# Mutating a minibinder against the DjlA N-terminal domain

The target was a co-chaperone DjlA N-terminal domain-containing protein from Alphaproteobacteria.

Target sequence: MSKNKSKENAVIEFLKNWVSSDNPHPHEQDDNLVEAVSALLLEAAMIDGQIDSAEIEQTKHAICSFFDISEAQATQTIQKLSEDAGHKHEFHSLTKQIRESCDYEERIYILSMLWQIVLADDEIDQLESNLMRRLSGLLFVSDVDSGKAKQQARTRLA

Starting binder sequence: QSPSRKLRALRLVRALYFILAFRKAAKLAKKGNEKSEEKAEKVFKEGMKEFQKKIEEVKKEAKQ

Modelled complex:
């Protein structure tokens, strides 16, 4: 009988420590990485062209934690992407970068890792299902091999 | 050139992994199912370690 928000904080704290040990620099060679990740978050969190304020705040928190940037910077980036079609272009540009930089087996591996998160509880919500289908298509992974990646994830969770 | 592009792509995938894990963790916290939360935390920690290993492998390739 636990309602303790500390458990969410424990996973977030682990993720923050992991990112900090990699020491992501504000001046990484790709200054557009923050915009790219923000666009991906917005696409993943959007339902019927709308995103509620709780999803916006979680998105900002995740961006700040992952990139070590201010909330003001994250807010500005999210507002810019939300106010035009920029997030769609960035989302497609991101998946193209993965497709061109990772071979087919690596893309299957990437999908299997993401499936592990989606399947970590017994529920797949509509956003997760939609995102996985879109990612598979945009990464040019066949339906058969996407199903293989999903099964690989189930095996690891068992 | 190629290892540098792959490293960038892997860091992007790592960010995506983080975001999905963050979102799933928030959902589980709202539901209060301790067994699912505990299992999910273990899964997320193991997956983040795997991504870090892959990134380090590519970093080594870029220096060679």
């Amino acid at each position: 009988m636990s309602k303790n928000k500390s458990k969410e904080n424990a996973v977030i704290e682990f993720l923050k420590n992991w990112v900090s040990s990699d020491n992501p620099h504000p001046h990484e060679q790709d200054d557009n990485l923050v915009e790219a990740v923000s666009a991906l978050l917005l696409e993943a969190a959007m339902i019927d062209g709308q995103i509620d304020s709780a999803e916006i705040e979680q998105t900002k928190h995740a961006i700040c934690s992952f990139f070590d940037i201010s909330e003001a910077q994250a807010t500005q980036t999210i507002q810019k992407l939300s106010e035009d079609a920029g997030h769609k272009h960035e989302f497609h540009s991101l998946t193209k970068q993965i497709r061109e930089s990772c071979d087919y087996e690596e893309r299957i591996y990437i999908l299997s890792m993401l499936w592990q998160i989606v399947l970590a509880d017994d529920e797949i919500d509509q956003l997760e299902s939609n995102l996985m289908r879109r990612l598979s298509g945009l990464l040019f992974v066949s339906d058969v091999d996407s199903g293989k990646a999903k099964q690989q994830a189930r095996t690891r969770l068992a | 050139q190629s290892p540098s592009r792959k490293l960038r792509a892997l860091r992007l995938v790592r960010a995506l992994y983080f975001i999905l894990a963050f979102r799933k963790a928030a959902k589980l916290a709202k539901k209060g199912n301790e067994k699912s939360e505990e299992k999910a935390e273990k899964v997320f920690k193991e997956g983040m370690k795997e991504f870090q290993k892959k990134i380090e492998e590519v970093k080594k390739e870029a220096k060679q």

All structures and outcomes were computed, not measured by experiment.

## I19→V + L20→I + E37→L + Q52→E

Binding-wise, this variant was predicted to be about unchanged, and the starting design remained the current lead. Binder V19 kept target L41 but lost A62, while I20 still lay against target I117 and L131. Binder E52 gave up the hydrogen bond to target W18, and L37 found no lasting partner. Keeping aliphatic side chains at 19 and 20 may have preserved enough packing.

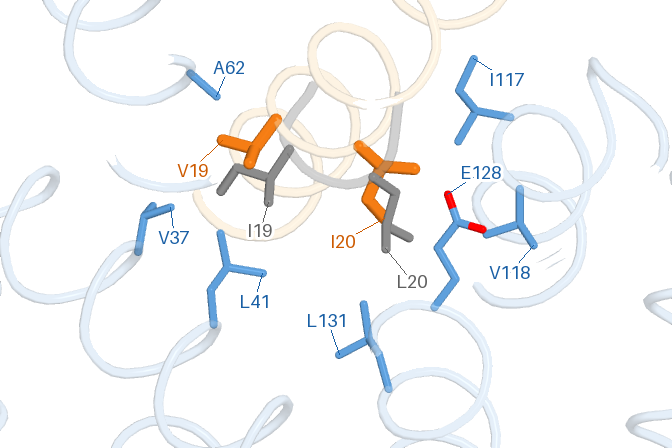
L20→I and I19→V are shown near target L41, A62, I117 and L131, with old side chains gray, new ones orange and target residues blue. In every panel, a dashed line is a polar contact in that particular model; the discussion ignores those that don't recur across predictions.

## R5→E + K6→R + R8→E + E34→K

These mutations were predicted to be roughly neutral and were not kept. Binder R6 preserved the salt bridge to target E106. Reversing the charge at binder position 8 removed a salt bridge to target D30 and a hydrogen bond to Q97, but binder E50 gained a bridge to target R156, possibly in compensation. Positions 5 and 34 had made little contact.

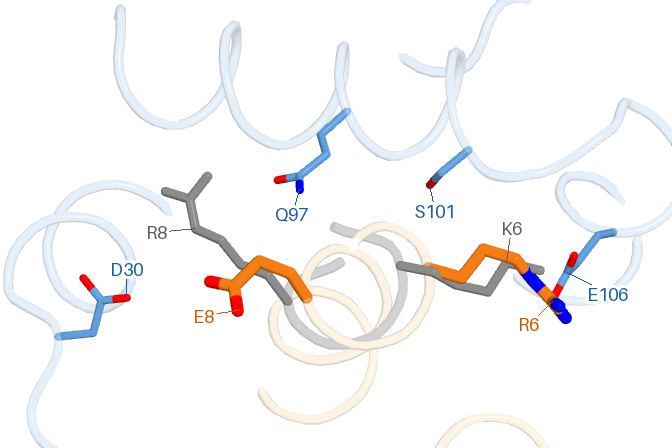
R8→E and K6→R are shown with target D30, Q97, S101 and E106.

## Q1→P + F51→L

Predicted binding moved upward, and this variant became the current lead. At the binder's N-terminus, P1 rested on target S101, where glutamine had found no stable contact. In helix 2, L51 met target M113 as phenylalanine had, and neighboring Q52 gained a hydrogen bond to target D22. Either mutation could have been responsible.

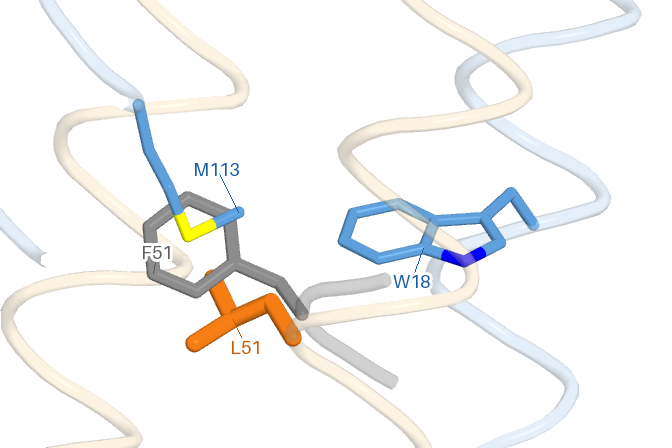
F51→L is shown with target W18 and M113.

## A9→V + A21→D + R23→P + K24→R

The predicted consequence was greatly weakened binding, and the variant was discarded. It could not be placed reliably on the target. Binder A21 had lain against target I117, an unwelcoming neighbor for aspartate, while R23 and K24 had paired with acidic target residues including E128. Proline at 23 may also have distorted helix 1.

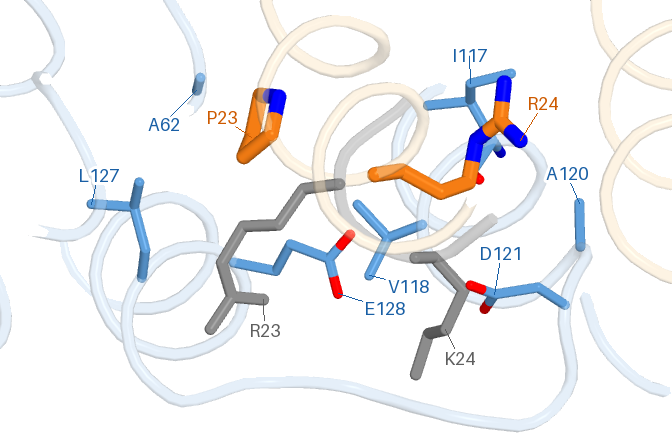
R23→P and K24→R are shown with target I117, D121, L127 and E128.

## I19→H + E50→I + Q52→R + E56→P

For this binder, the combination was predicted to hinder binding severely, so it was dropped. No dependable pose emerged. Binder I19 had sat among target V37, L41, A62 and I63, nonpolar surroundings that probably suited histidine poorly. Isoleucine could not reproduce the polar links from binder E50 to target Y109 and R156, and P56 risked disrupting helix 2.

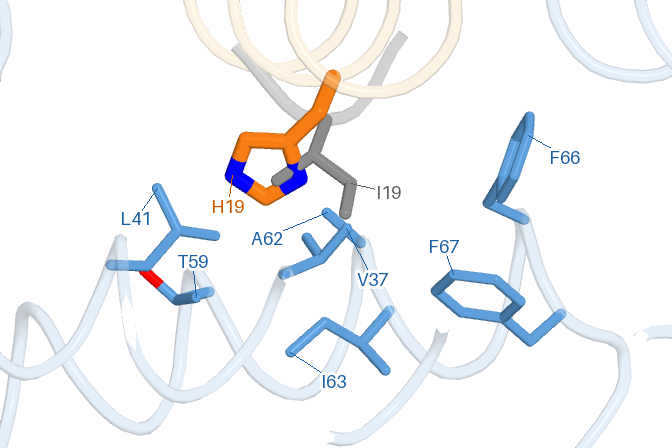
I19→H, overlaid on the earlier pose, is shown with target V37, L41, A62 and I63.

## V13→A + K39→R

This variant's predicted binding was impaired, and the current lead stood. Binder V13 had spanned target I98 and I110, whereas alanine reached only I110. Position 39 merely grazed the target with either side chain. Thinner hydrophobic packing was a plausible cause, although the I98 contact had also vanished in the neutral second variant.

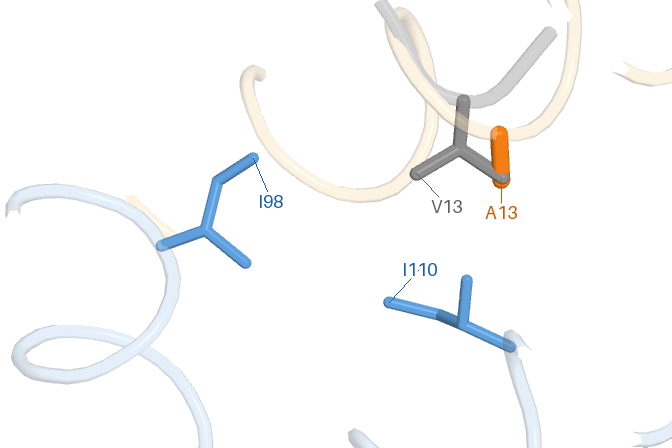
V13→A is shown with target I98 and I110.

## V13→M + A15→W + F22→I + R23→N

The prediction marked this variant as a worse binder, and it was set aside. The pose shifted, with binder W15 meeting target V19, H25, P26 and L33 instead of F66. Binder M13 exchanged target I98 for Y109, I22 left phenylalanine's former partners for target F66, and N23 lost the salt bridges to target E55, D125 and E128. The added bulk apparently did not repay these losses.

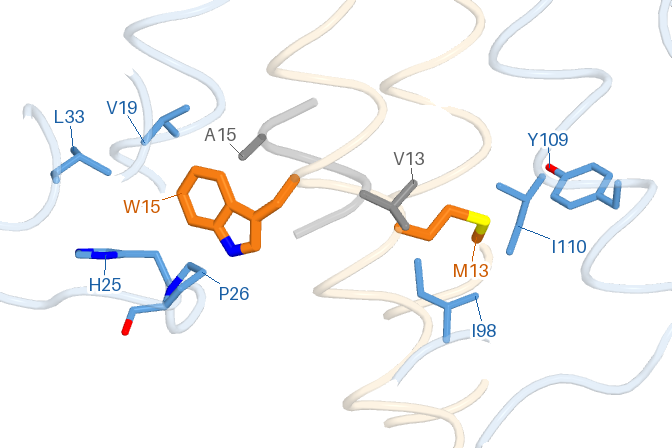
A15→W and V13→M are shown with target V19, H25, P26, L33, I98, Y109 and I110.

## K6→G + G32→S

Predicted binding fell steeply, and neither mutation was retained. Binder G6 made a backbone hydrogen bond to target S101 but lost the salt bridge to E106, which arginine had preserved. Glycine may also have loosened helix 1. Binder S32, in the loop, only brushed target N4, making position 6 the likelier, though unproven, cause.

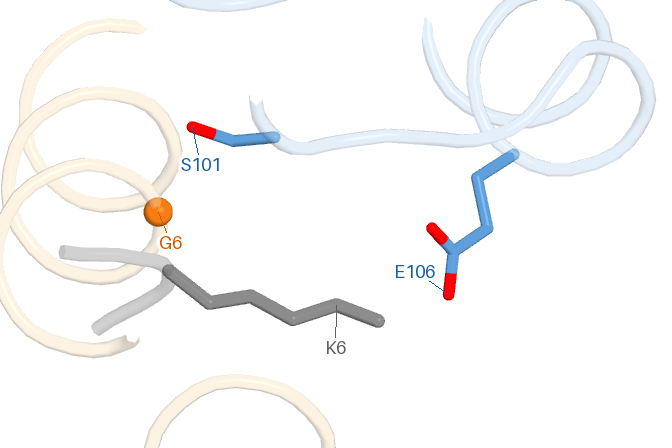
K6→G is shown with target S101 and E106.

## L51→V + K54→R

The computed result was largely preserved binding, leaving the current lead in place. Binder V51 still touched target M113, and R54 kept the salt bridge to target E106. Each mutation conserved its side chain's character, which probably explained the tolerance.

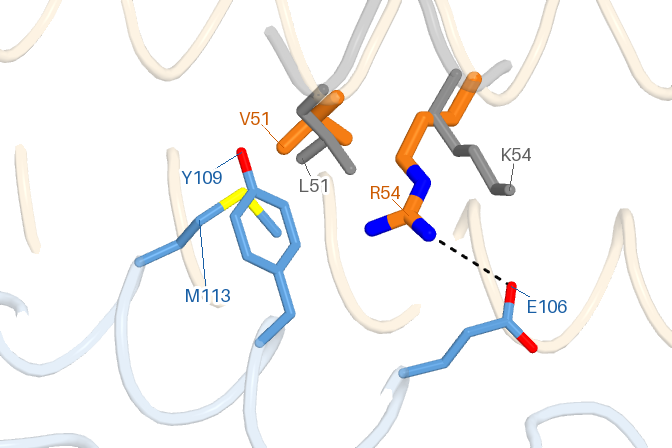
K54→R and L51→V are shown with target E106, Y109 and M113.

## L12→S + L20→V + R23→E + V43→I

These mutations were predicted to help binding, and all were carried into the current lead. The binder settled into a different pose. Its S12 formed hydrogen bonds to target N32 and Q97 while retaining leucine's contacts with L94 and I98, so a small hydroxyl group seemed to suit this partly polar site. Binder V20 moved from target I117 and L131 to L114, and I43 extended its packing to target I117 and A120.

Binder E23 lost arginine's salt bridges and lay near the like-charged target E43, while binder R14 gained a bridge to target D30. The gain could have reflected the whole rearrangement rather than any single mutation.

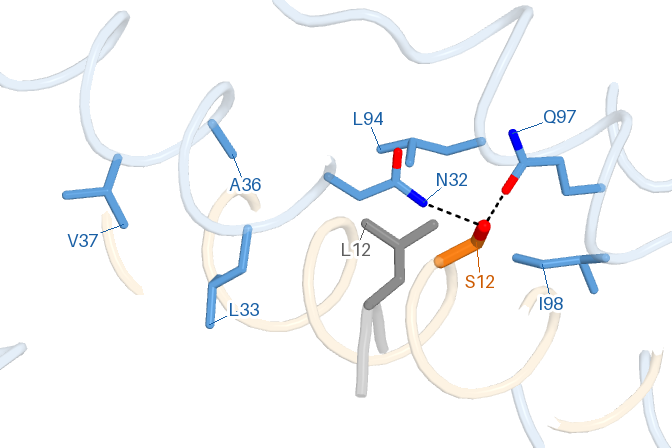
L12→S is shown with target N32, L33, L94, Q97 and I98.

## A9→K + I19→E

In predicted binding, this variant was severely impaired, and it was rejected. Its position on the target was uncertain. Binder I19 had rested on target A36 and F91, where a carboxylate would probably be costly to bury. Lysine may also have crowded binder position 9, close to target Q97 and I98.

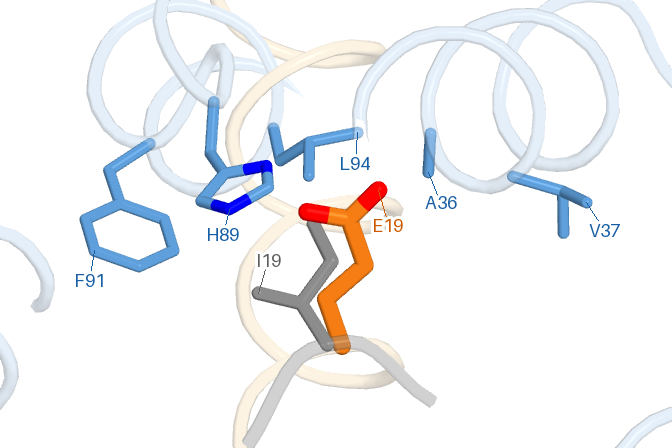
I19→E, overlaid on the earlier pose, is shown with target A36, V37, F91 and L94.

## R14→N + F22→L + L51→R + Q52→K

This variant was predicted to be a far worse binder and was not pursued. No convincing complex was obtained, leaving only the old contacts as clues. Asparagine lacked the charge with which binder R14 had engaged target E28 and D30. Leucine offered less surface than binder F22 had presented to target A10, V11, F14 and L40, and binder R51 introduced charge beside target M113.

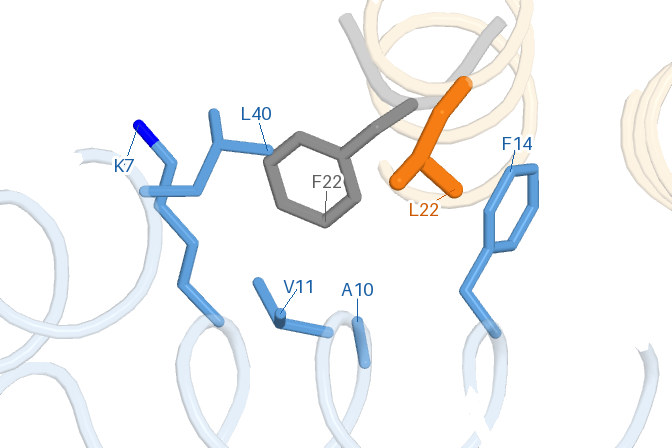
F22→L, overlaid on the earlier pose, is shown with target A10, V11, F14 and L40.

## L16→E + K31→R + E50→D + K59→S

Predicted binding turned sharply downward, so the current lead was retained. The pose could not be established. Binder L16 had nestled against target F91 and L114, making an acid there the main suspect. Serine also could not maintain the bridge from binder K59 to target E28, while the mutations at 31 and 50 conserved charge.

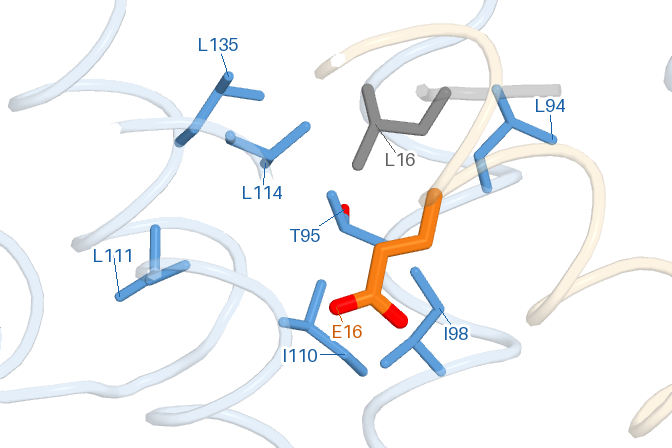
L16→E, overlaid on the earlier pose, is shown with target L94, I98, I110 and L114.

## S12→L + K27→R + I43→V + K45→E

The modelled consequence was weakened binding, and the variant was abandoned. Restoring binder L12 removed the hydrogen bonds to target N32 and Q97, and restoring V43 removed its contact with target I117. Binder R27 kept the bridge to target D125, E45 made no lasting contact, and the pose shifted. This supported S12 and I43 without isolating either.

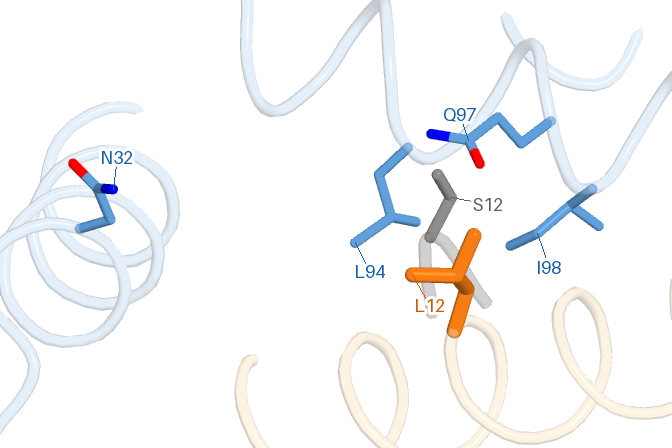
S12→L is shown with target N32, L94, Q97 and I98.

## A15→V + K39→W

This pair was predicted to hinder binding and was not adopted. Binder V15 added target L33 to alanine's contacts, and W39 settled on target A120 and L157. However, binder S12 lost its hydrogen bond to target N32, and binder F22 lost target A10 and F14. The larger side chains may have disturbed the fit of helix 1.

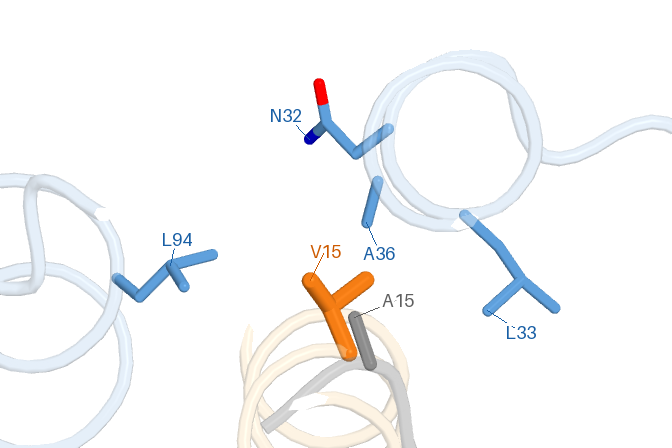
A15→V is shown with target N32, L33, A36 and L94.

## R8→K + R14→I + I43→F + E50→K

Binding-wise, this variant was predicted to be greatly impaired, and the current lead stayed. In a shifted pose, binder K8 still met target Q97, but I14 exchanged the salt bridges to target E28 and D30 for packing on W18. Binder F43 lost target I117 and A120, while K50 lost target Y109 and approached the positively charged target R156. Both charge pairing and shape probably suffered.

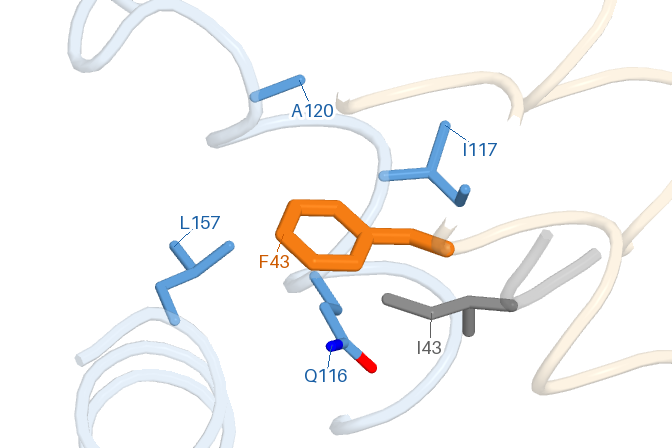
I43→F is shown with target Q116, I117, A120 and L157.

## S36→G + K39→R

The prediction indicated a roughly neutral change, which was not carried forward. Unlike lysine, binder R39 bonded to the backbone of target A120 and L157 and formed a salt bridge with D122. Binder G36 lost most of serine's contact with target D121, possibly offsetting that gain.

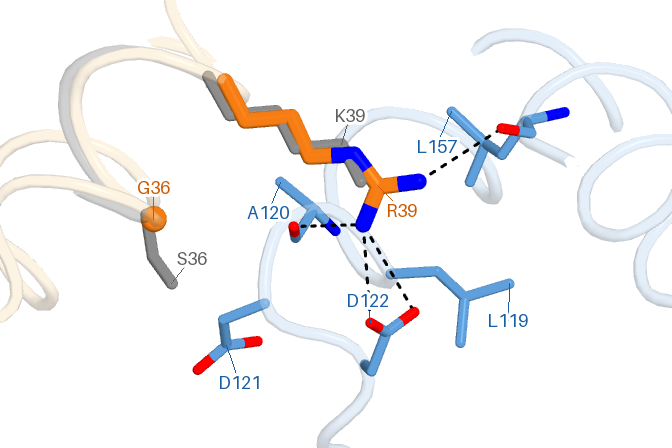
K39→R and S36→G are shown with target A120, D121, D122 and L157.

## K39→R + E41→S

Predicted binding showed no clear movement, and the current lead was unchanged. Binder R39 again engaged target A120 and D122, and S41 gained a hydrogen bond to target N17, which glutamate had only skimmed. The contacts did not explain why these additions brought no benefit.

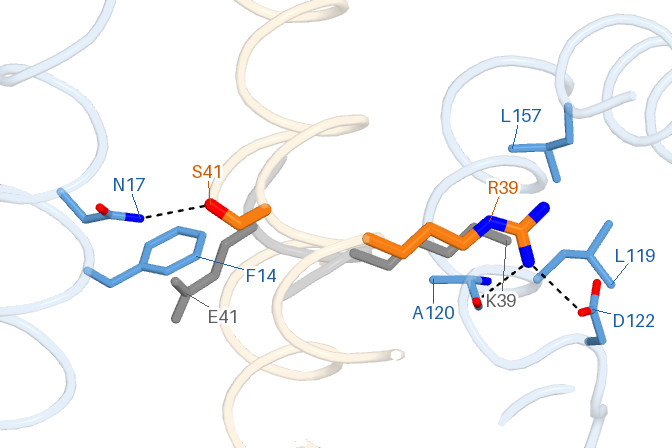
K39→R and E41→S are shown with target F14, N17, A120 and D122.

## The final design

The best design carried Q1→P + L12→S + L20→V + R23→E + V43→I + F51→L. It was predicted to bind far better than the starting design, with a confidently modelled interface.

Final binder sequence: PSPSRKLRALRSVRALYFIVAFEKAAKLAKKGNEKSEEKAEKIFKEGMKELQKKIEEVKKEAKQ

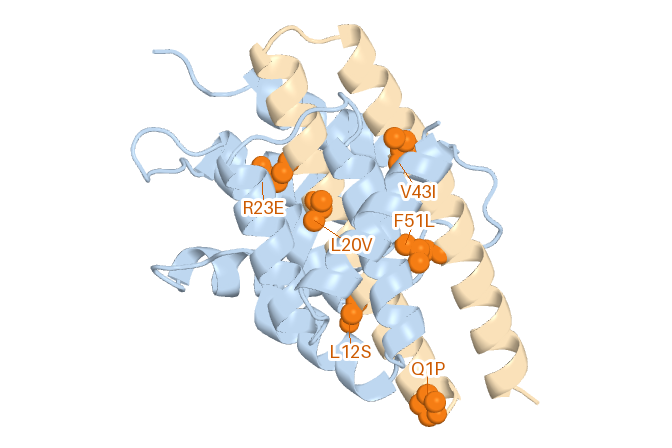
The final complex is shown with the target pale blue, the binder pale orange and side chains differing from the start as orange spheres.

## What the target wants from a binder

The predictions favored a hydrophobic face on binder helix 1: V13 against target I98 and I110, L16 and I19 against target F91, Y17 against target M113 and I117, V20 against target L114, and aromatic F18 and F22 against target F14 and L40. Small side chains suited binder positions 15 and 21, as did serine at 12, between target N32 and Q97. In helix 2, they favored medium aliphatic residues at 43, beside target I117, and at 51, beside target M113.

Around this core, the favored design paired basic side chains with target acids: binder K6 with E106, R11 and R14 with E28, and K24, K27 and K31 with the stretch from D121 to E128. Binder E50 supplied a hydrogen bond to target Y109.

The predictions disfavored variants with acids at binder positions 16, 19 or 21, proline within a helix, glycine at 6, extra bulk at 15, or loss of R14. Because mutations came in groups, these assignments remained inferences.